Student: The target is pantothenate synthetase from Actinomycetes: MGVPRVLTTVRAFRAALRQRVDQLPAQQPLVSLVPTMGALHSGHAALLKAARASGDLLAASVFVNPLQFNDAEDYRHYPRQLEQDLELLAEHEVDLVFAPALEEMYPDYPQGPLVRVATGALGRRWEGKSRPGHFDGVATVVTKLFTIMAPPAPARLEAWFGAKDAEQVAVIRRMVADLHLPVGIRTVPTVRDENGLALSSRNQRLGPEDYDAALHLNRALSALAARAESGRALDVPGLRAELAQAKGLELDYLVVADPLSLEELRPGRGALGEDGVLRDPRGGNAASFSSEAGESGGILAAVRSEAPAALALIAARVGPVRLIDNMELRTPSDAPRSQPLPRD

The starting minibinder is: MKKRDVVFVFDEEKSEEEREAVADDIIKLFKEKGFDYEKEDFHGGIMIRISNPENGKYVFLIFIRADSIFVLFRDEEFKKELKEIAEKFGAKEE

Co-folded model of the target and the binder:
């Protein structure tokens, strides 16, 4: 087994990708992509492991995207540690690494790129409200990466993201559908500690009392998931009231949203019945979900068949940090998964 | 899993010319052993990719920066020779 081939230009990467894909014995080789900003950790290791098991060829990108930062100082101070990142990429047998300089991706930055991908209302909800322009920056760079790193037909492309970034995944899924990008979007479950707290570098700043308060995030999401799976009313207002009384926690939002629009589900709209019960739109509960499918029902129906019935999203300040978390909500009609996401 | 990297830390920062001299010695080593190489400037350093010409597989990736030499390898082949080059330029294995 070799080391990853690191390529720094679009032209060199495309040439290397074509060469490697042509050497694969499959009739329709699968290229698995893990897009990253570097500073890799155990969460990325989970992505790489799943992507390695799924694809015939594994590629990663390492690029710190200035378009998705709201603060220039945050961009300037973002860790750039390619050598350390390469240790992890090699451990997971990554074949190709695209590691462009800023000027390769955005030759006229900061004035350019002049043409950008806009996410509209989708990118302004929940975290997008707190981070203006962030999801437009994500959509722009991810579209560029998908077009740069797409193999020639008949090879296929899939891209892997962490479920921890559920809003980002929703934006990317909708972008792929709206722009007809030939890319499969895959996810890896959020890595959590023994008490259910999503792992994050921000957790290092939590003292013992702050840590206990942070557990309310997972408890609220787990309650919603259990209510959804048992066919009970979700009662989001009741959970918000409980969180508002939680010591050491300042709730920003707790919402249950449509996975394709990120619009809050309200009783009697979308997948949420007037009784507050979540129903699987794929199962023919037409009163809520399928009747609202747009004129592009074929494309959106395919995206919905891969999406959960709803997304539960939470953000709260706990001590010195703002934490986010999410959970996919499944209904009783959802079949439980019996095996891991990547192929074996 | 075996560790797949080594870092040699310079006793003092190396100029651009000194980094090129390190690169030249590393390239000479691998050319004499029958490998192909690719060299480019990358983010304030020099990147060298070493490949086996018979199968095209990359076996070493080397970054030379002002403060260090980073080596990613398939196995520990040539680590002794790389250490000797690094020591010639005042570097020690971390």
């Amino acid at each position: 087994m070799g080391v990853p081939r690191v390529l720094t230009t679009v032209r060199a990467f495309r040439a290397a990708l074509r060469q490697r894909v042509d050497q694969l014995p499959a009739q329709q080789p699968l290229v698995s992509l893990v897009p990253t900003m570097g500073a890799l950790h155990s969460g990325h290791a989970a992505l790489l492991k799943a992507a390695r098991a799924s694809g015939d060829l594994l590629a990663a990108s390492v690029f710190v995207n200035p378009l998705q930062f709201n603060d220039a100082e945050d961009y300037r101070h973002y860790p750039r540690q390619l050598e350390q990142d390469l240790e992890l990429l090699a451990e997971h047998e990554v074949d190709l690494v695209f590691a462009p300089a800023l000027e390769e991706m955005y030759p006229d930055y900061p004035q350019g790129p002049l043409v950008r991908v806009a996410t509209g209302a989708l990118g302004r909800r929940w975290e997008g409200k707190s981070r203006p322009g962030h999801f437009d920056g994500v959509a722009t760079v991810v579209t560029k990466l998908f077009t740069i790193m797409a193999p020639p037909a008949p090879a296929r492309l899939e891209a892997w993201f962490g479920a921890k970034d559920a809003e980002q995944v929703a934006v990317i899924r909708r972008m792929v559908a709206d722009l007809h990008l030939p890319v499969g979007i895959r996810t890896v479950p959020t890595v959590r500690d023994e008490n259910g707290l999503a792992l994050s570098s921000r957790n290092q700043r939590l003292g013992p009392e702050d840590y206990d308060a942070a557990l309310h995030l997972n408890r609220a999401l787990s309650a919603l998931a259990a209510r959804a799976e048992s066919g009970r009313a979700l009662d989001v207002p009741g959970l918000r009231a409980e969180l508002a009384q939680a010591k050491g926690l300042e709730l920003d939002y707790l919402v249950v949203a449509d996975p394709l629009s990120l619009e809050e589900l309200r009783p009697g709209r979308g997948a949420l019945g007037e009784d507050g019960v979540l129903r699987d739109p794929r199962g023919g509960n037409a009163a809520s979900f399928s009747s609202e499918a747009g004129e592009s029902g074929g494309i959106l129906a395919a995206v919905r068949s891969e999406a959960p019935a709803a997304l539960a999203l939470i953000a709260a300040r706990v001590g010195p940090v703002r934490l986010i978390d999410n959970m996919e909500l499944r209904t009783p009609s959802d079949a439980p998964r019996s095996q891991p996401l990547p192929r074996d | 899993m075996k560790k797949r990297d080594v870092v040699f830390v310079f006793d003092e920062e190396k100029s651009e010319e000194e980094r090129e001299a390190v690169a030249d010695d590393i390239i000479k080593l691998f050319k004499e052993k029958g490998f192909d190489y690719e060299k480019e400037d990358f983010h304030g350093g020099i990147m060298i990719r070493i490949s086996n010409p018979e199968n095209g597989k990359y076996v070493f990736l080397i970054f030379i920066r002002a403060d260090s030499i980073f080596v990613l390898f398939r196995d520990e082949e040539f680590k002794k020779e790389l250490k000797e080059i690094a020591e010639k330029f005042g570097a020690k294995e971390e």

All structures and effects described here are computed predictions, plausible but unverified by measurement.

Is the E38D mutant a stronger or weaker binder than the starting design, our reference?

Tutor: Weaker, by prediction. Binder Glu38, in strand 2, keeps its charge but loses a methylene group. Neither design can be placed reliably on the target, so contacts cannot explain the drop.

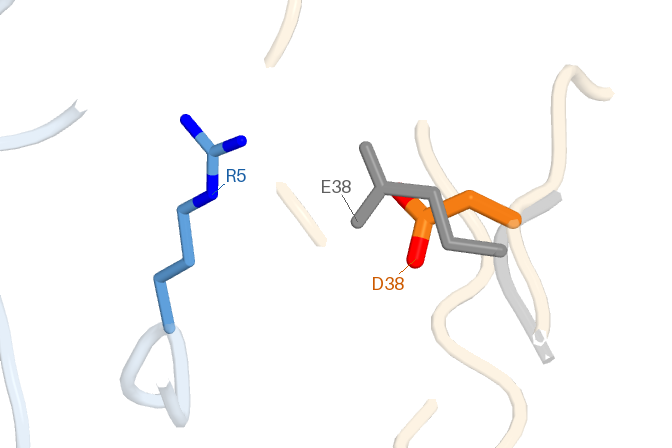
E38D is shown with target Arg5, with the old side chain in gray, the new one in orange and the target in blue. Throughout, dashed lines are the polar contacts of just the one model drawn; the description keeps to bonds found in a majority of the models.

Student: Would Y58V be considered an affinity-maturing replacement?

Tutor: No, it erodes predicted affinity. A large aromatic residue in a binder loop becomes small and branched, and the binding position stays uncertain.

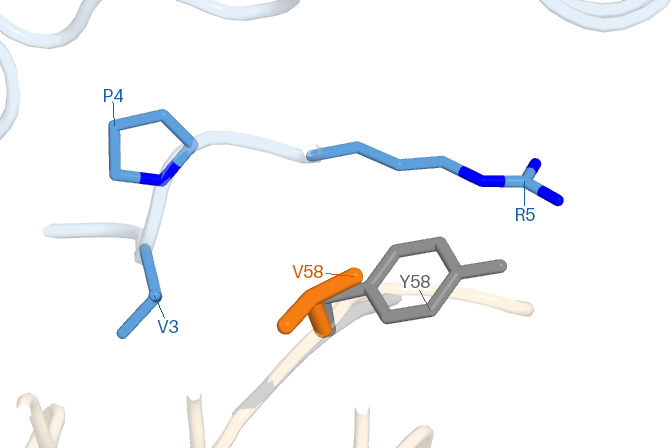
Y58V is shown with target Val3, Pro4 and Arg5.

Student: Does E40I damage binding to the target?

Tutor: It does; modelled binding suffers. Isoleucine removes a charge from strand 2. It generally suits strands, but no dependable interface emerges.

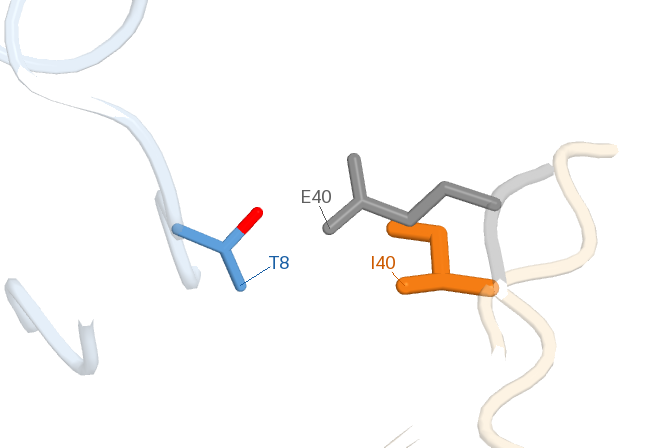
E40I is shown with target Thr8.

Student: Is F70K stronger or weaker than the reference?

Tutor: It is predicted to be weaker. A hydrophobic ring in strand 5 gives way to a flexible, positive side chain, and the contacts of both are uncertain.

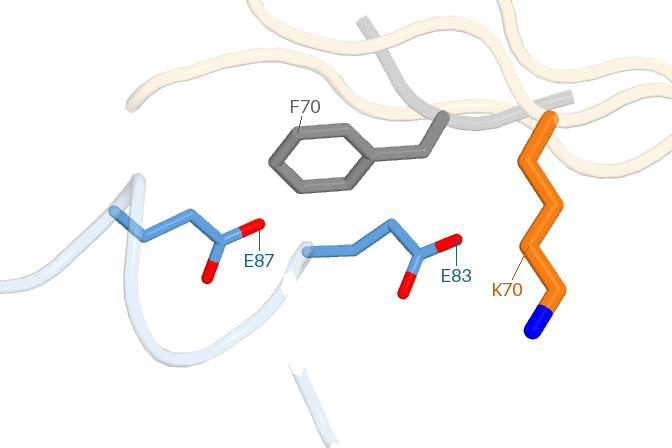
F70K is shown with target Glu83 and Glu87.

Student: Would R65V mature affinity?

Tutor: No, computed affinity falls. Strand 4 loses a long, positive side chain, though without a trustworthy complex I cannot name a lost partner.

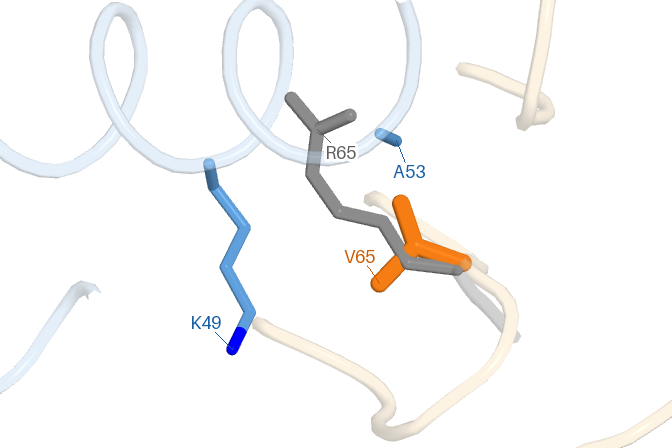
R65V is shown with target Lys49 and Ala53, the old binder laid onto the new pose.

Student: Does E40T harm binding?

Tutor: It does; binding is expected to suffer, with placement still unresolved. Polar threonine and nonpolar isoleucine both trail glutamate here, so its charge or length may matter.

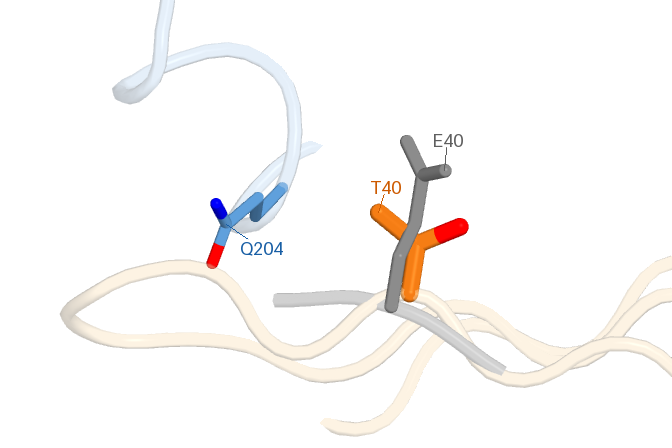
E40T is shown with target Gln204, the old binder laid onto the new pose.

Student: Does F63P bind more or less strongly than the reference?

Tutor: Less strongly, in the model. Proline lacks the backbone hydrogen used in strand pairing and may disturb strand 4, but there are no reliable contacts to consult.

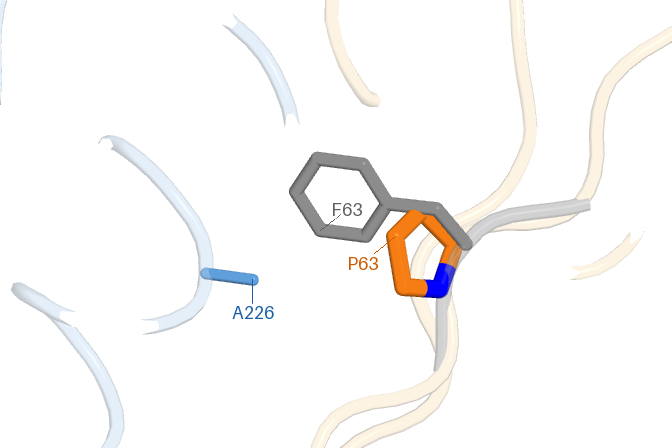
F63P is shown with target Ala226, the old binder laid onto the new pose.

Student: Is F42N an affinity-maturing replacement?

Tutor: No, predicted affinity declines. A small polar amide replaces an aromatic ring in strand 2, and the binder still has no settled site.

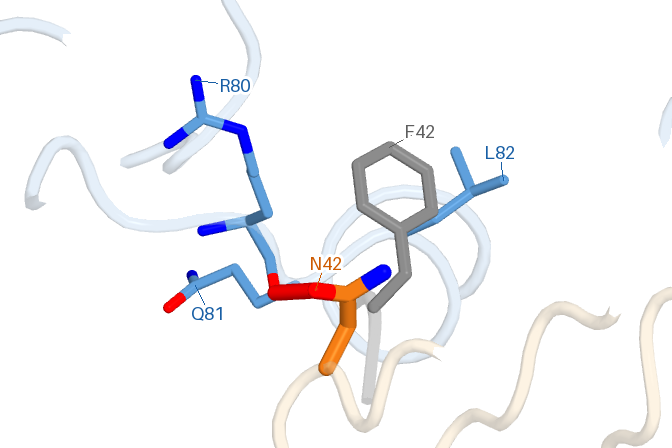
F42N is shown with target Arg80, Gln81 and Leu82, the old binder laid onto the new pose.

Student: Is L61D damaging to binding?

Tutor: It is; computed binding suffers. Aspartate is charged and a poor strand former, which might unsettle strand 4. The interface remains undefined.

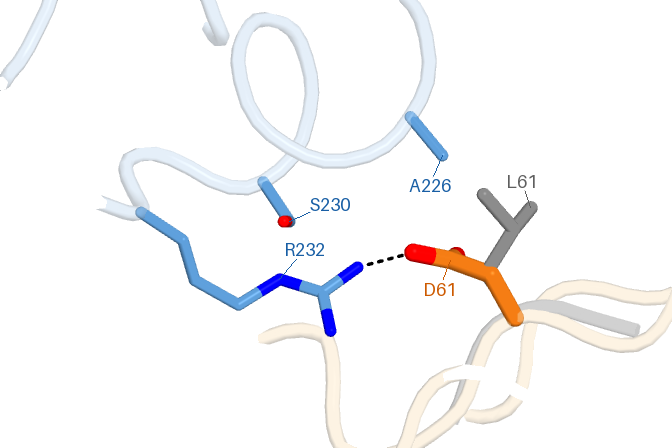
L61D is shown with target Ala226, Ser230 and Arg232, the old binder laid onto the new pose.

Student: And is L61F stronger or weaker?

Tutor: Predicted weaker, again without a convincing placement. Since both a charge and a larger hydrophobic group lose, leucine may fit in size as well as chemistry. The starting design remains the reference.

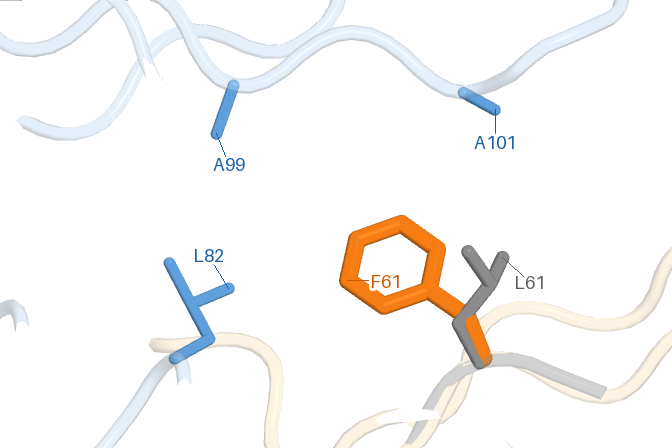
L61F is shown with target Leu82, Ala99 and Ala101, the old binder laid onto the new pose.

Student: Would R49H count as affinity maturation?

Tutor: Yes, predicted affinity rises greatly. With Arg49 in strand 3, the binder has no clear position. With His49 it has one: the histidine lies against target Arg5 and Val6 and hydrogen bonds to the Val6 backbone. A compact, mostly neutral ring plausibly suits the neighborhood of target Arg5 better than another long, positive side chain. This mutant becomes the reference.

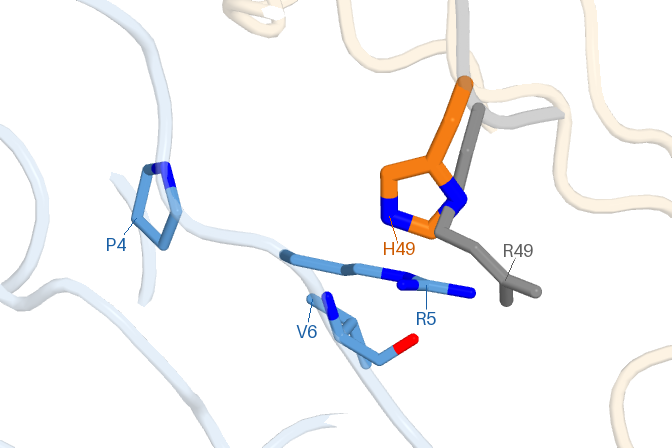
R49H is shown with target Pro4, Arg5 and Val6.

Student: Assess whether F63N damages binding.

Tutor: It doesn't; modelled binding is about stable. Binder Phe63 rests against Leu82, Glu83 and Leu86 on a target helix, whereas Asn63 hydrogen bonds to Glu83. Elsewhere, binder His49 gains a hydrogen bond to target Arg5 and binder Leu61 meets target Val6, while binder Asp5 loses its packing against target Glu87. Gains and losses seem to balance, and the replacement is not kept.

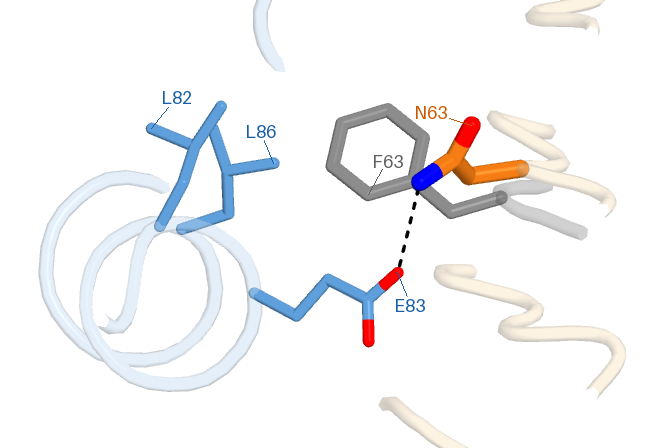
F63N is shown with target Leu82, Glu83 and Leu86.

Student: Is M47Y a stronger or weaker binder than the reference?

Tutor: Far weaker, by prediction. Binder Met47, in strand 3, sits against target Val6, and with tyrosine the complex is no longer well defined. Flexible methionine probably fits a space that cannot take a rigid ring with a polar tip. Met47 stays.

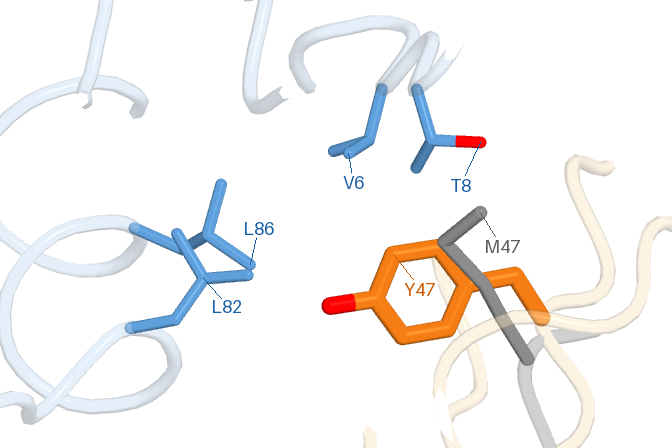
M47Y is shown with target Val6, Thr8, Leu82 and Leu86.

Student: Would Y58V mature affinity on the reference carrying R49H?

Tutor: Yes, here it improves predicted affinity. Binder Tyr58 touches target Arg5 and hydrogen bonds to it. Valine gives up that bond, keeps the Arg5 packing and a backbone-to-backbone hydrogen bond with target Val3, and adds packing against Val3. The backbone of binder Gly56 now bonds to Arg5.

The same replacement does worse in the starting design, so its benefit apparently depends on His49 holding the loop beside these residues. The reference now carries R49H and Y58V.

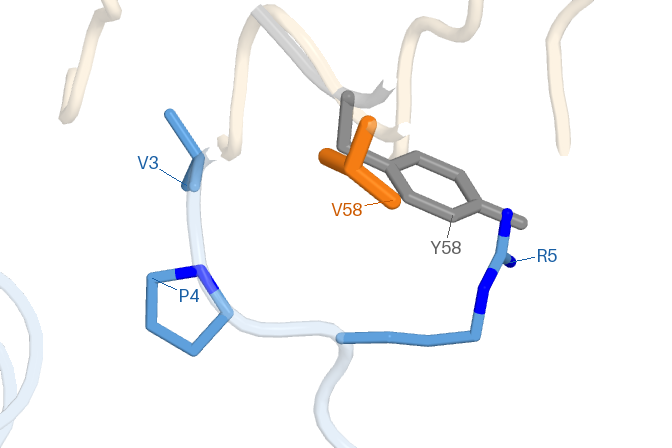
Y58V is shown with target Val3, Pro4 and Arg5.

Student: Does F63I damage binding?

Tutor: It doesn't; computed binding improves. Binder Phe63 touches target Leu82, Glu83 and Leu86, while Ile63 reaches only Glu83. Binder Leu61 also loses target Leu86, and binder Phe70 loses target Glu87. In exchange, binder Phe42 meets target Val6, and binder His43 settles against target Leu82 and hydrogen bonds to the backbone of target Ala99. The smaller, strand-friendly side chain may let this neighboring region seat better. F63I joins the reference.

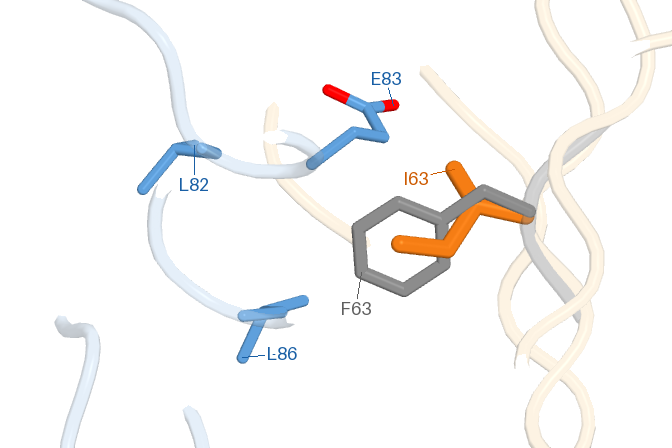
F63I is shown with target Leu82, Glu83 and Leu86.

Student: Is F42L stronger or weaker than that reference?

Tutor: Neither; it is predicted to be about on par. Binder Phe42 spans target Val6, Thr8, Leu82, Leu86 and Ala99, while leucine retains only Leu82. Binder His43 and Arg65 lose packing against target Leu82 and Glu83, respectively, and binder Gly56 loses its bond to target Arg5. Binder Val58 regains a backbone bond to target Val3, missing in the current reference, and binder Phe70 regains target Glu87. The contacts do not readily explain why so many losses cost so little. Phe42 is retained.

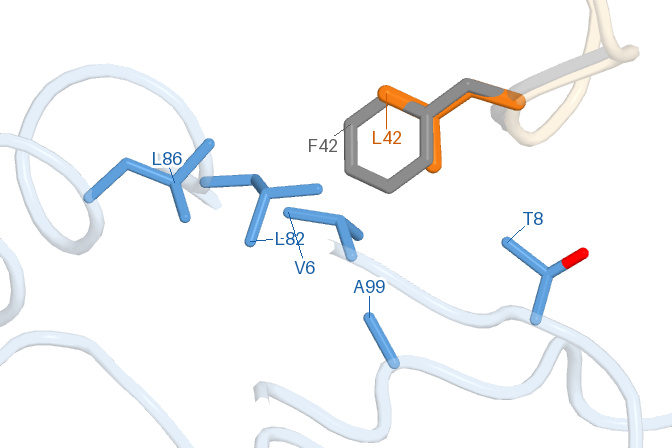
F42L is shown with target Val6, Thr8, Leu82, Leu86 and Ala99.

Student: Which design is best overall?

Tutor: The one with R49H, Y58V and F63I, which has a confidently modelled interface and is predicted to bind far better than the start: MKKRDVVFVFDEEKSEEEREAVADDIIKLFKEKGFDYEKEDFHGGIMIHISNPENGKVVFLIIIRADSIFVLFRDEEFKKELKEIAEKFGAKEE

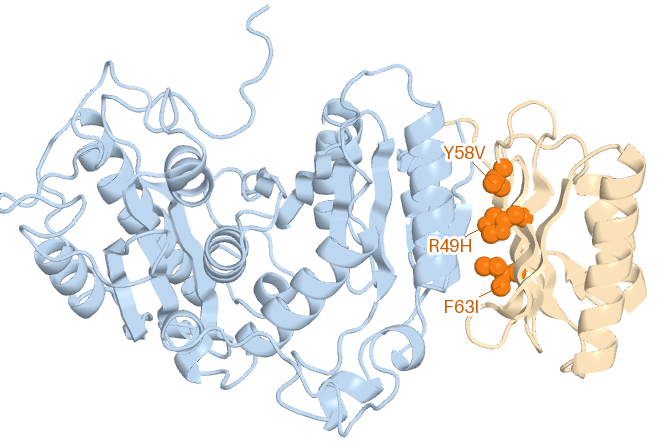
The final complex shows the target in pale blue and the binder in pale orange, with the side chains from R49H, Y58V and F63I as orange spheres.

Student: What does this target want from a binder?

Tutor: The predictions favor covering the target's N-terminal stretch, around Val3 to Val6, together with its helix from Leu82 to Glu91. On the binder, the clearest preferences are histidine at 49, bonding to the backbone of target Val6, and flexible, hydrophobic methionine at 47, resting against the same residue. With those present, compact branched side chains are favored at 58 and 63. Position 42 accepts phenylalanine or leucine, while neighboring His43 reaches the backbone of target Ala99.

Charges complement this packing: binder Glu38 forms a salt bridge with target Arg5, and binder Arg65 with target Glu83, which binder Phe70 also touches.

Above all, the predictions argue against arginine at 49 and tyrosine at 47. More tentatively, since these mutants lack a reliable placement, they disfavor shortening Glu38, removing the charge at 40 or 65, asparagine at 42, aspartate or phenylalanine at 61, proline at 63 and lysine at 70.